A single tryptophan sits on a strand of the target, a MoaD/ThiS family protein from Spirochaetota, among leucines, basic side chains and glycine-bearing loops. Our binder is a nanobody aimed at this surface. Every structure and effect on binding here is a computed estimate, and nothing has been measured.

Target: MITVRLKLSGLMAKYYKTSPRAKMESAELSDNATVTDLVDYYEIPREKVHLVVVNRERGEMDTVLRDGDEVWLLPLAHGG

Starting nanobody: QVQLQESGGGLVQAGGSLRLSCAASGSINDDYHFGWYRQAPGKQRELVAVIAEDMAFPADSVKGRFTISRDNAKNTVYLQMDSLRPEDTAVYYCNAITDDPPFQDYWGQGTQVTVSS

This is the structural model for those sequences.
Amino acid sequence: MITVRLKLSGLMAKYYKTSPRAKMESAELSDNATVTDLVDYYEIPREKVHLVVVNRERGEMDTVLRDGDEVWLLPLAHGG
Amino acid sequence: QVQLQESGGGLVQAGGSLRLSCAASGSINDDYHFGWYRQAPGKQRELVAVIAEDMAFPADSVKGRFTISRDNAKNTVYLQMDSLRPEDTAVYYCNAITDDPPFQDYWGQGTQVTVSS
């Protein structure tokens, strides 16, 4: 098991399990989990994720996560 | 409420540079993320660059040529465009997204950039 921290921006913040006003949450995932697995764990539609940031660097949906990673998911700008 | 106003567009030769500005006013805080988008005639609007906190993420099509930055003292976001090409011709829009309910995003009016050969 690994523990990661998740930060969600924009409309994606409604997917936090505790509150849409949360700023960050911890999640426990299987070893070798990817960003896609984290997204699925939170039931976020994959198409809503436009930018993936892992430990303050650009990541991808297939980036493999490690214990203690910080993942930030940002949407495509809404409205257009 | 947030208002965004772009400036700095114009006509420039291929290989040249422009700097776009996006002045933000209203109820701004540090949780806002800013982006630049562009739309050329007959094309869909596309992402150019995002700035989140102090981290800049240009789109692959402009990486190495365009730089997004932010001046928090002036509440202004910039897009430095270097090595411009005719295919960069488009209307450029500034966008702001908040992480707080109601999660509304905001757009400027756009500024025209035209790159001539």

Numbering runs sequentially along each chain and follows no antibody scheme. The nanobody's CDR2 loop covers the target's Trp72, while its CDR3 lies along the target's Ser9 and Gly10. Every swap is in the binder, and each candidate is compared with the working design, the best so far.

## Candidate 1

Problem: Methionine 55 in CDR2 rests on the target's Arg56 and Trp72, and aspartate 99 in CDR3 hydrogen-bonds to its Ser9 and Gly10. Is changing methionine 55 to leucine and aspartate 99 to phenylalanine beneficial?

Solution: Yes, in the prediction, and this becomes the working design. Leu55 keeps the same partners, while Phe99 spreads over the target's Lys7, Leu8, Ser9 and Leu74. Burying that patch probably helps, though the swaps share the credit.

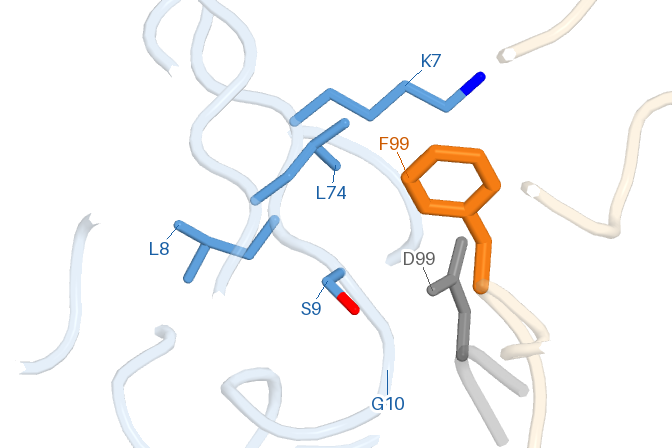
Aspartate 99 to phenylalanine near target Lys7, Leu8, Ser9, Gly10 and Leu74, with the old side chain gray, the new one orange and the target blue. In every panel, a dashed line is a polar contact in that particular model; the description keeps to bonds found in a majority of the models.

## Candidate 2

Problem: Alanine 52 in CDR2 touches the target's Trp72, and aspartate 100 in CDR3 pairs with its Lys23. What happens with alanine 52 to tyrosine and aspartate 100 to glutamate?

Solution: Predicted binding goes down. Glu100 keeps the pairing. Tyr52 hydrogen-bonds to the target's Lys7, but the binder's Glu53 loses its salt bridge there, possibly a poor exchange.

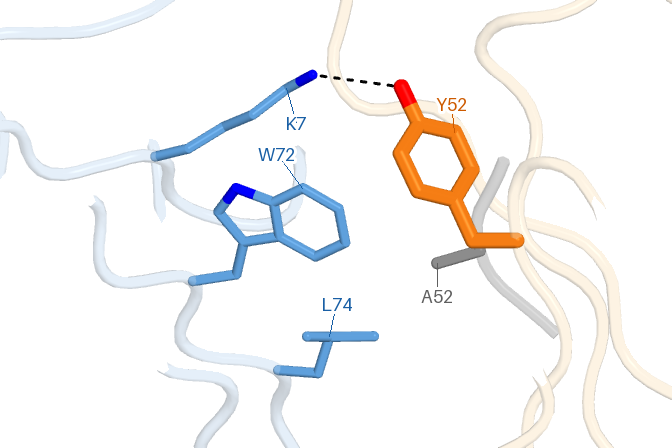
Alanine 52 to tyrosine, with target Lys7, Trp72 and Leu74.

## Candidate 3

Problem: Leucine 55 lies against the target's Arg56 and Trp72. Does leucine 55 to proline make the association less stable?

Solution: Yes, much less stable by prediction, and no reliable placement emerges. Proline restricts the backbone and lacks an amide hydrogen, so it may distort CDR2.

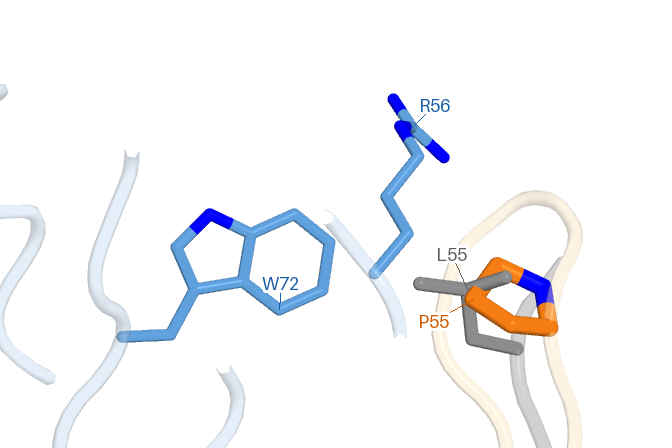
Leucine 55 to proline, with target Arg56 and Trp72.

## Candidate 4

Problem: Aspartate 54 in CDR2 forms a salt bridge with the target's Arg56. What is the expected outcome of aspartate 54 to leucine?

Solution: Greatly diminished binding is expected. Leu54 finds no lasting partner, presumably because a hydrocarbon cannot replace the attraction between opposite charges.

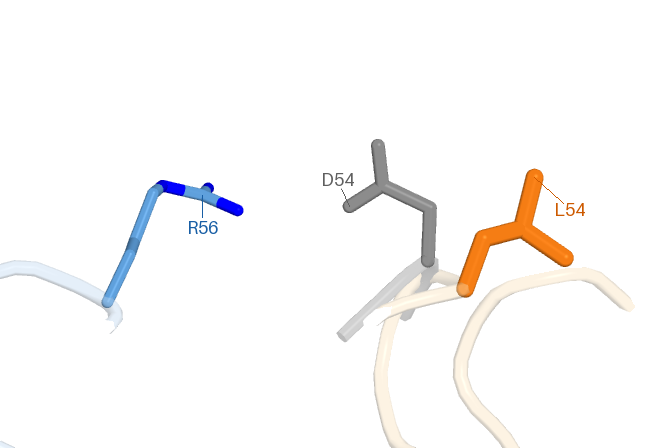
Aspartate 54 to leucine, with target Arg56.

## Candidate 5

Problem: Aspartate 31 in CDR1 grazes the target's Lys23, and phenylalanine 57 in CDR2 covers its Leu51, Val53 and Arg58. Would aspartate 31 to phenylalanine with phenylalanine 57 to asparagine make the binder better?

Solution: Probably not; it looks far worse, and the predicted complex is too uncertain to read. A small amide would cover that greasy patch poorly, but either swap could be responsible.

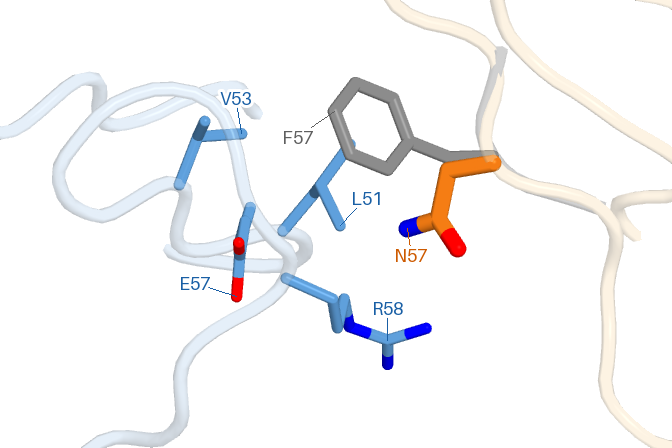
Phenylalanine 57 to asparagine, laid onto the earlier design's pose, with target Leu51, Val53, Glu57 and Arg58.

## Candidate 6

Problem: In CDR3, isoleucine 97 touches the target's Leu11 and Ala77, and phenylalanine 103 its Gly10 and Ala13. Do isoleucine 97 to leucine and phenylalanine 103 to tryptophan help, hurt or do neither?

Solution: They are predicted to hurt. Trp103 keeps the old partners, but Leu97 moves to the target's Pro75, and the binder's Phe99 leaves the target's Leu74. The altered shapes may unsettle the loop.

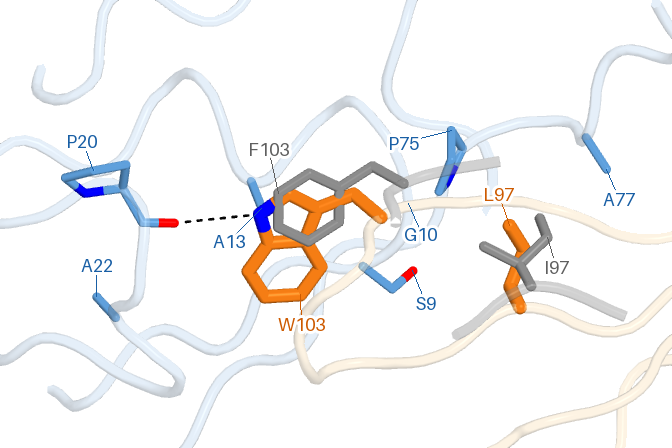
Isoleucine 97 to leucine and phenylalanine 103 to tryptophan, with target Gly10, Ala13, Pro75 and Ala77.

## Candidate 7

Problem: In CDR2, glutamate 53 bridges the target's Lys7 and Arg56 and leans on its Trp72, while proline 58 brushes its Arg58. Can glutamate 53 to valine with proline 58 to glutamine be regarded as beneficial?

Solution: No, the prediction is strongly detrimental. The new valine keeps only the tryptophan contact, and the glutamine holds nothing steadily. Losing both salt bridges is the likely cost, though removing proline may also loosen the loop.

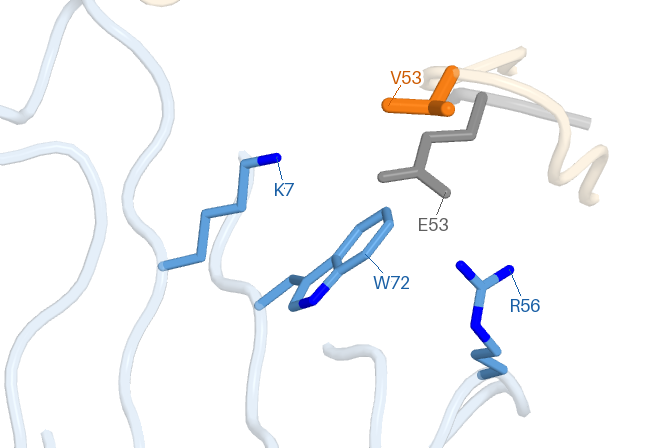
Glutamate 53 to valine, with target Lys7, Arg56 and Trp72.

## Candidate 8

Problem: Phenylalanine 57 spans the target's Leu51, Val53 and Arg58, and asparagine 95 in CDR3 just reaches its Ala77. What happens with phenylalanine 57 to leucine and asparagine 95 to serine?

Solution: Binding likely drops sharply. Ser95 stays marginal, Leu57 misses the target's arginine, and the binder's His33 and Phe99 both leave the target's Leu74. Greasiness alone may not replace the ring, though the serine could contribute.

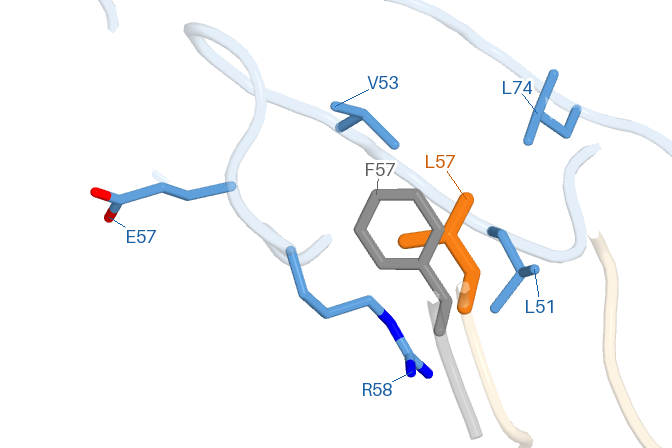
Phenylalanine 57 to leucine, with target Leu51, Val53, Arg58 and Leu74.

## Candidate 9

Problem: Take the same ring, lying on the target's Leu51, Val53 and Arg58. Does phenylalanine 57 to alanine, alone, destabilize the association?

Solution: Yes, the modelled association is less stable. The binder shifts, with Ala57 touching the target's Leu51 and hydrogen-bonding through its backbone to the target's His50. The binder's Glu53 and Asp54 each lose a salt bridge, suggesting that the ring holds CDR2 in register.

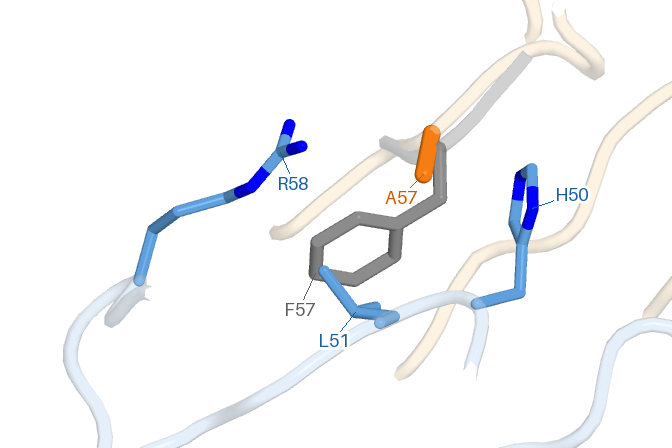
Phenylalanine 57 to alanine, the old binder laid onto the new pose, with target His50, Leu51 and Arg58.

## Candidate 10

Problem: Phenylalanine 99 covers the target's Lys7, Leu8, Ser9 and Leu74. What should we expect from phenylalanine 99 to glutamine?

Solution: Probably diminished binding. Gln99 hydrogen-bonds to the target's Gly10 and Lys23 but abandons the ring's packing. Polar bonds, which compete with water, apparently fail to repay that loss.

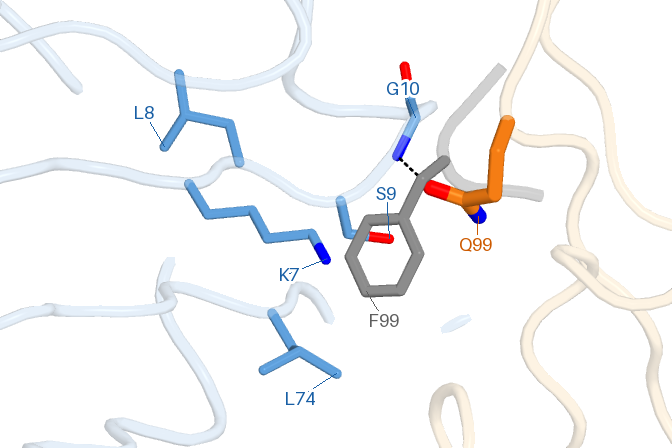
Phenylalanine 99 to glutamine, with target Lys7, Leu8, Ser9, Gly10 and Leu74.

## Candidate 11

Problem: Phenylalanine 99 fills that same patch, and aspartate 100 pairs with the target's Lys23. Would phenylalanine 99 to valine with aspartate 100 to glutamate improve the binder?

Solution: Probably not; the prediction is far worse. Glu100 preserves the salt bridge, but Val99 only skims the target's Gly10. Valine seems too short, although its effect is not isolated.

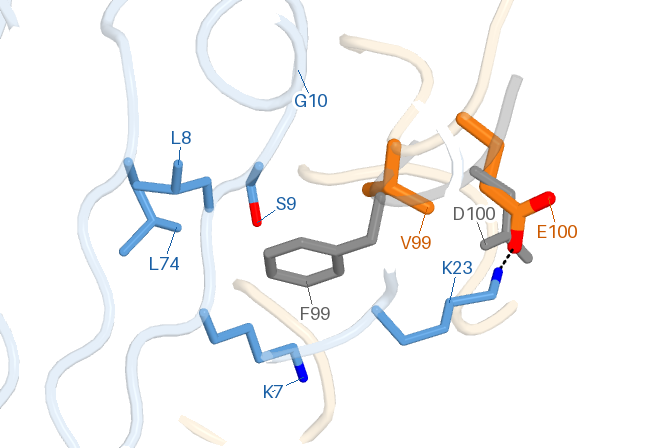
Phenylalanine 99 to valine and aspartate 100 to glutamate, with target Lys7, Gly10, Lys23 and Leu74.

## Candidate 12

Problem: Phenylalanine 57 sits on the target's Leu51, Val53 and Arg58, and phenylalanine 103 on its Gly10 and Ala13. How do you rate phenylalanine 57 to valine with phenylalanine 103 to aspartate?

Solution: The pair is predicted to hurt. The binder moves, Val57 loses the target's Leu51, and Asp103 meets the target's Leu11. Reduced coverage and a charge against hydrocarbon could both contribute.

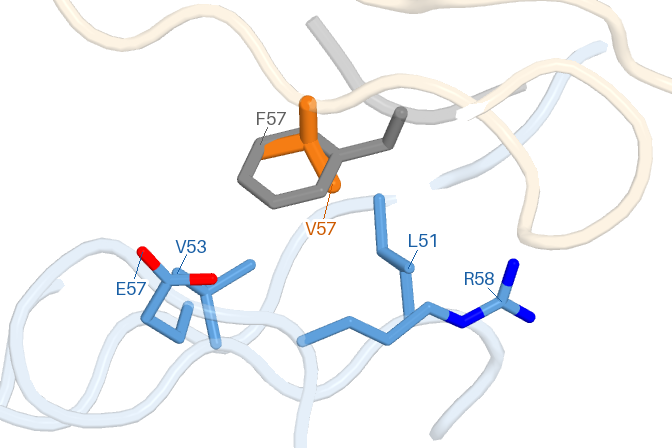
Phenylalanine 57 to valine, with target Leu51, Val53, Glu57 and Arg58.

## Candidate 13

Problem: Phenylalanine 34 in CDR1 has no regular target partner, while phenylalanine 103 touches the target's Gly10 and Ala13. Are phenylalanine 34 to valine and phenylalanine 103 to tyrosine beneficial?

Solution: Yes, by prediction, and both enter the working design. Tyr103 keeps the packing and adds a hydrogen bond to the backbone of the target's Pro20. That may help, but Val34, still without a partner, could act indirectly.

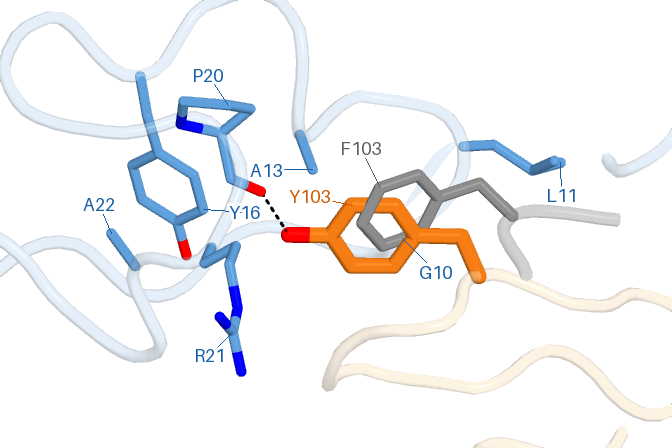
Phenylalanine 103 to tyrosine, with target Gly10, Leu11, Ala13 and Pro20.

## Candidate 14

Problem: Alanine 52 still touches the target's Trp72. What happens to binding with alanine 52 to tyrosine by itself?

Solution: It likely falls steeply. Tyr52 again bonds to the target's Lys7, and the binder's Glu53 loses both that lysine and the tryptophan. The binder's Asp60 also nears the target's like-charged Glu60. The bulky ring probably displaces a more useful neighbor.

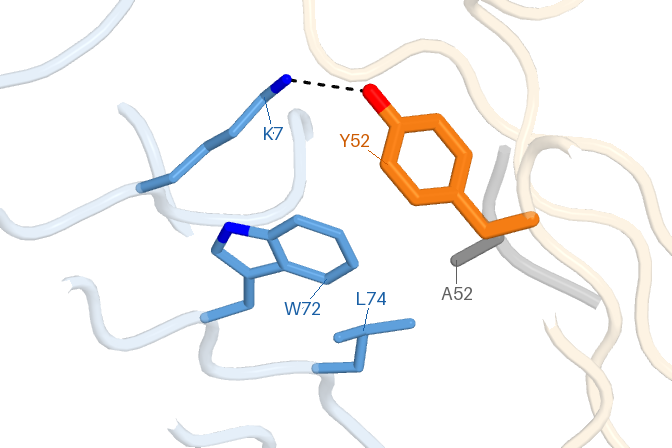
Alanine 52 to tyrosine, with target Lys7, Trp72 and Leu74.

## Candidate 15

Problem: Histidine 33 in CDR1 hydrogen-bonds to the target's Ser9 and nestles against it and Leu74. Does histidine 33 to isoleucine make the association less stable?

Solution: Yes, far less stable in the model. Ile33 scarcely reaches either partner, and the binder's Ile97 and Phe99 each lose a contact. The flat, polar ring seems to supply both a bond and support for CDR3.

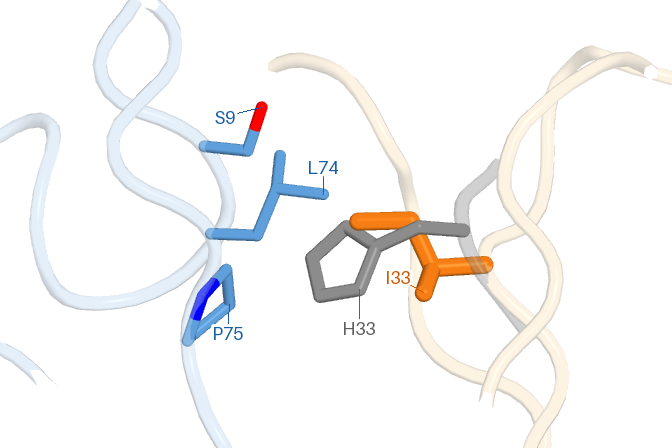
Histidine 33 to isoleucine, with target Ser9, Leu74 and Pro75.

## Candidate 16

Problem: Tyrosine 103 touches the target's Gly10 and Ala13 and bonds to its Pro20 backbone. What is the expected outcome of tyrosine 103 to leucine?

Solution: Probably improved binding, so the working design takes the swap. Leu103 settles on the target's Gly10 and Leu11, and the binder's Phe99 gains a backbone hydrogen bond to that glycine. A closer fit apparently outweighs losing both the Pro20 bond and the binder's Asp100 salt bridge.

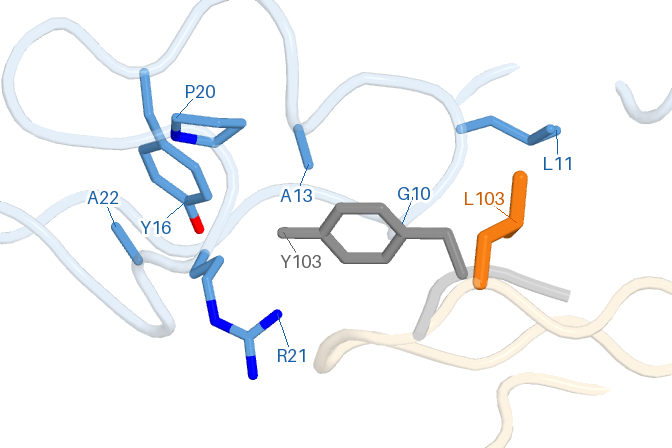
Tyrosine 103 to leucine, with target Gly10, Leu11, Ala13 and Pro20.

## Candidate 17

Problem: Phenylalanine 99 covers the target's Lys7, Leu8, Ser9 and Leu74 and bonds to its Gly10, while aspartate 100 touches its Lys23. Would phenylalanine 99 to aspartate with aspartate 100 to leucine make a better binder?

Solution: Probably not; it looks much worse in the prediction. Asp99 regains its original hydrogen bonds, Leu100 finds no steady partner, and the binder's Thr98 loses its backbone bond to the target's Gly10. The missing ring is again a suspect, though not the only one.

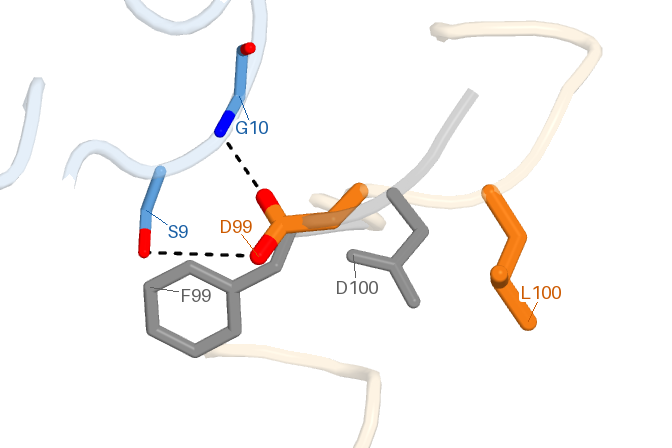
Phenylalanine 99 to aspartate and aspartate 100 to leucine, the old binder laid onto the new pose, with target Ser9 and Gly10.

## Candidate 18

Problem: Leucine 55 meets the target's Arg56 and Trp72, and threonine 98 in CDR3 bonds backbone to backbone with its Gly10. Do leucine 55 to valine and threonine 98 to proline help, hurt or do neither?

Solution: They are predicted to hurt badly. Both positions keep their partners, so the contacts do not explain the drop.

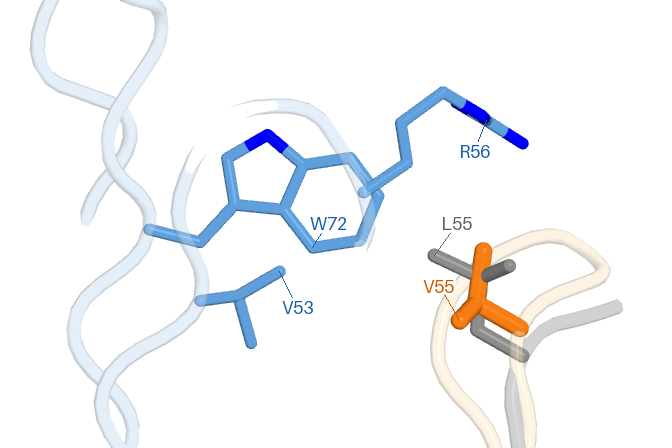
Leucine 55 to valine, with target Val53, Arg56 and Trp72.

## Candidate 19

Problem: Phenylalanine 57 covers the target's Leu51, Val53 and Arg58, and proline 101 in CDR3 rests on its Arg21. Can phenylalanine 57 to valine with proline 101 to aspartate be called beneficial?

Solution: No, the pair is predicted to be highly detrimental, leaving no trustworthy pose. Lost packing and a floppier CDR3 are both plausible causes.

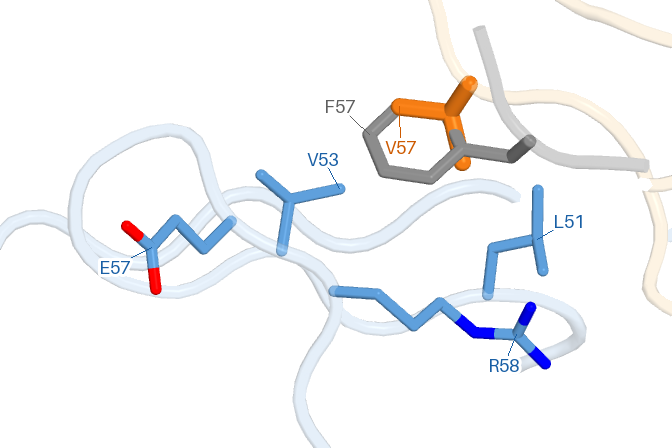
Phenylalanine 57 to valine, with target Leu51, Val53, Glu57 and Arg58.

## What this target wants

The best design is candidate 16: QVQLQESGGGLVQAGGSLRLSCAASGSINDDYHVGWYRQAPGKQRELVAVIAEDLAFPADSVKGRFTISRDNAKNTVYLQMDSLRPEDTAVYYCNAITFDPPLQDYWGQGTQVTVSS

It carries phenylalanine 34 to valine, methionine 55 to leucine, aspartate 99 to phenylalanine and phenylalanine 103 to leucine. Its interface is confidently modelled, and it is predicted to bind far better than the start.

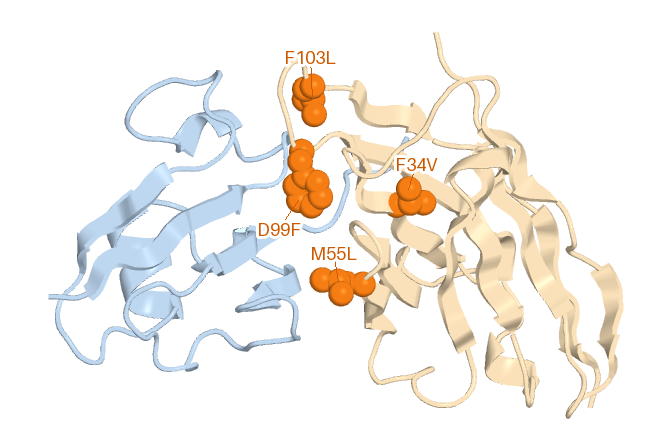
The final complex, target pale blue and binder pale orange, with side chains that differ from the start as orange spheres.

The predictions favor two aromatic anchors on the binder: Phe57 over the target's Leu51, Val53 and Arg58, and Phe99 between its Lys7 and Leu74. Around the target's Trp72, they favor a small residue at binder position 52, leucine at 55, and acids at 53 and 54 facing the target's Lys7 and Arg56.

Along the target's Ser9 to Leu11, they favor the binder's His33, Ile97 and Leu103, with CDR3 close enough for backbone hydrogen bonds. The binder's framework residues Tyr37, Leu47 and Trp107 hold the target's tail in the model, but remain untested.

The predictions argue against shrinking either anchor, removing the CDR2 acids, crowding position 52, putting proline at 55, or trading broad packing for an extra hydrogen bond.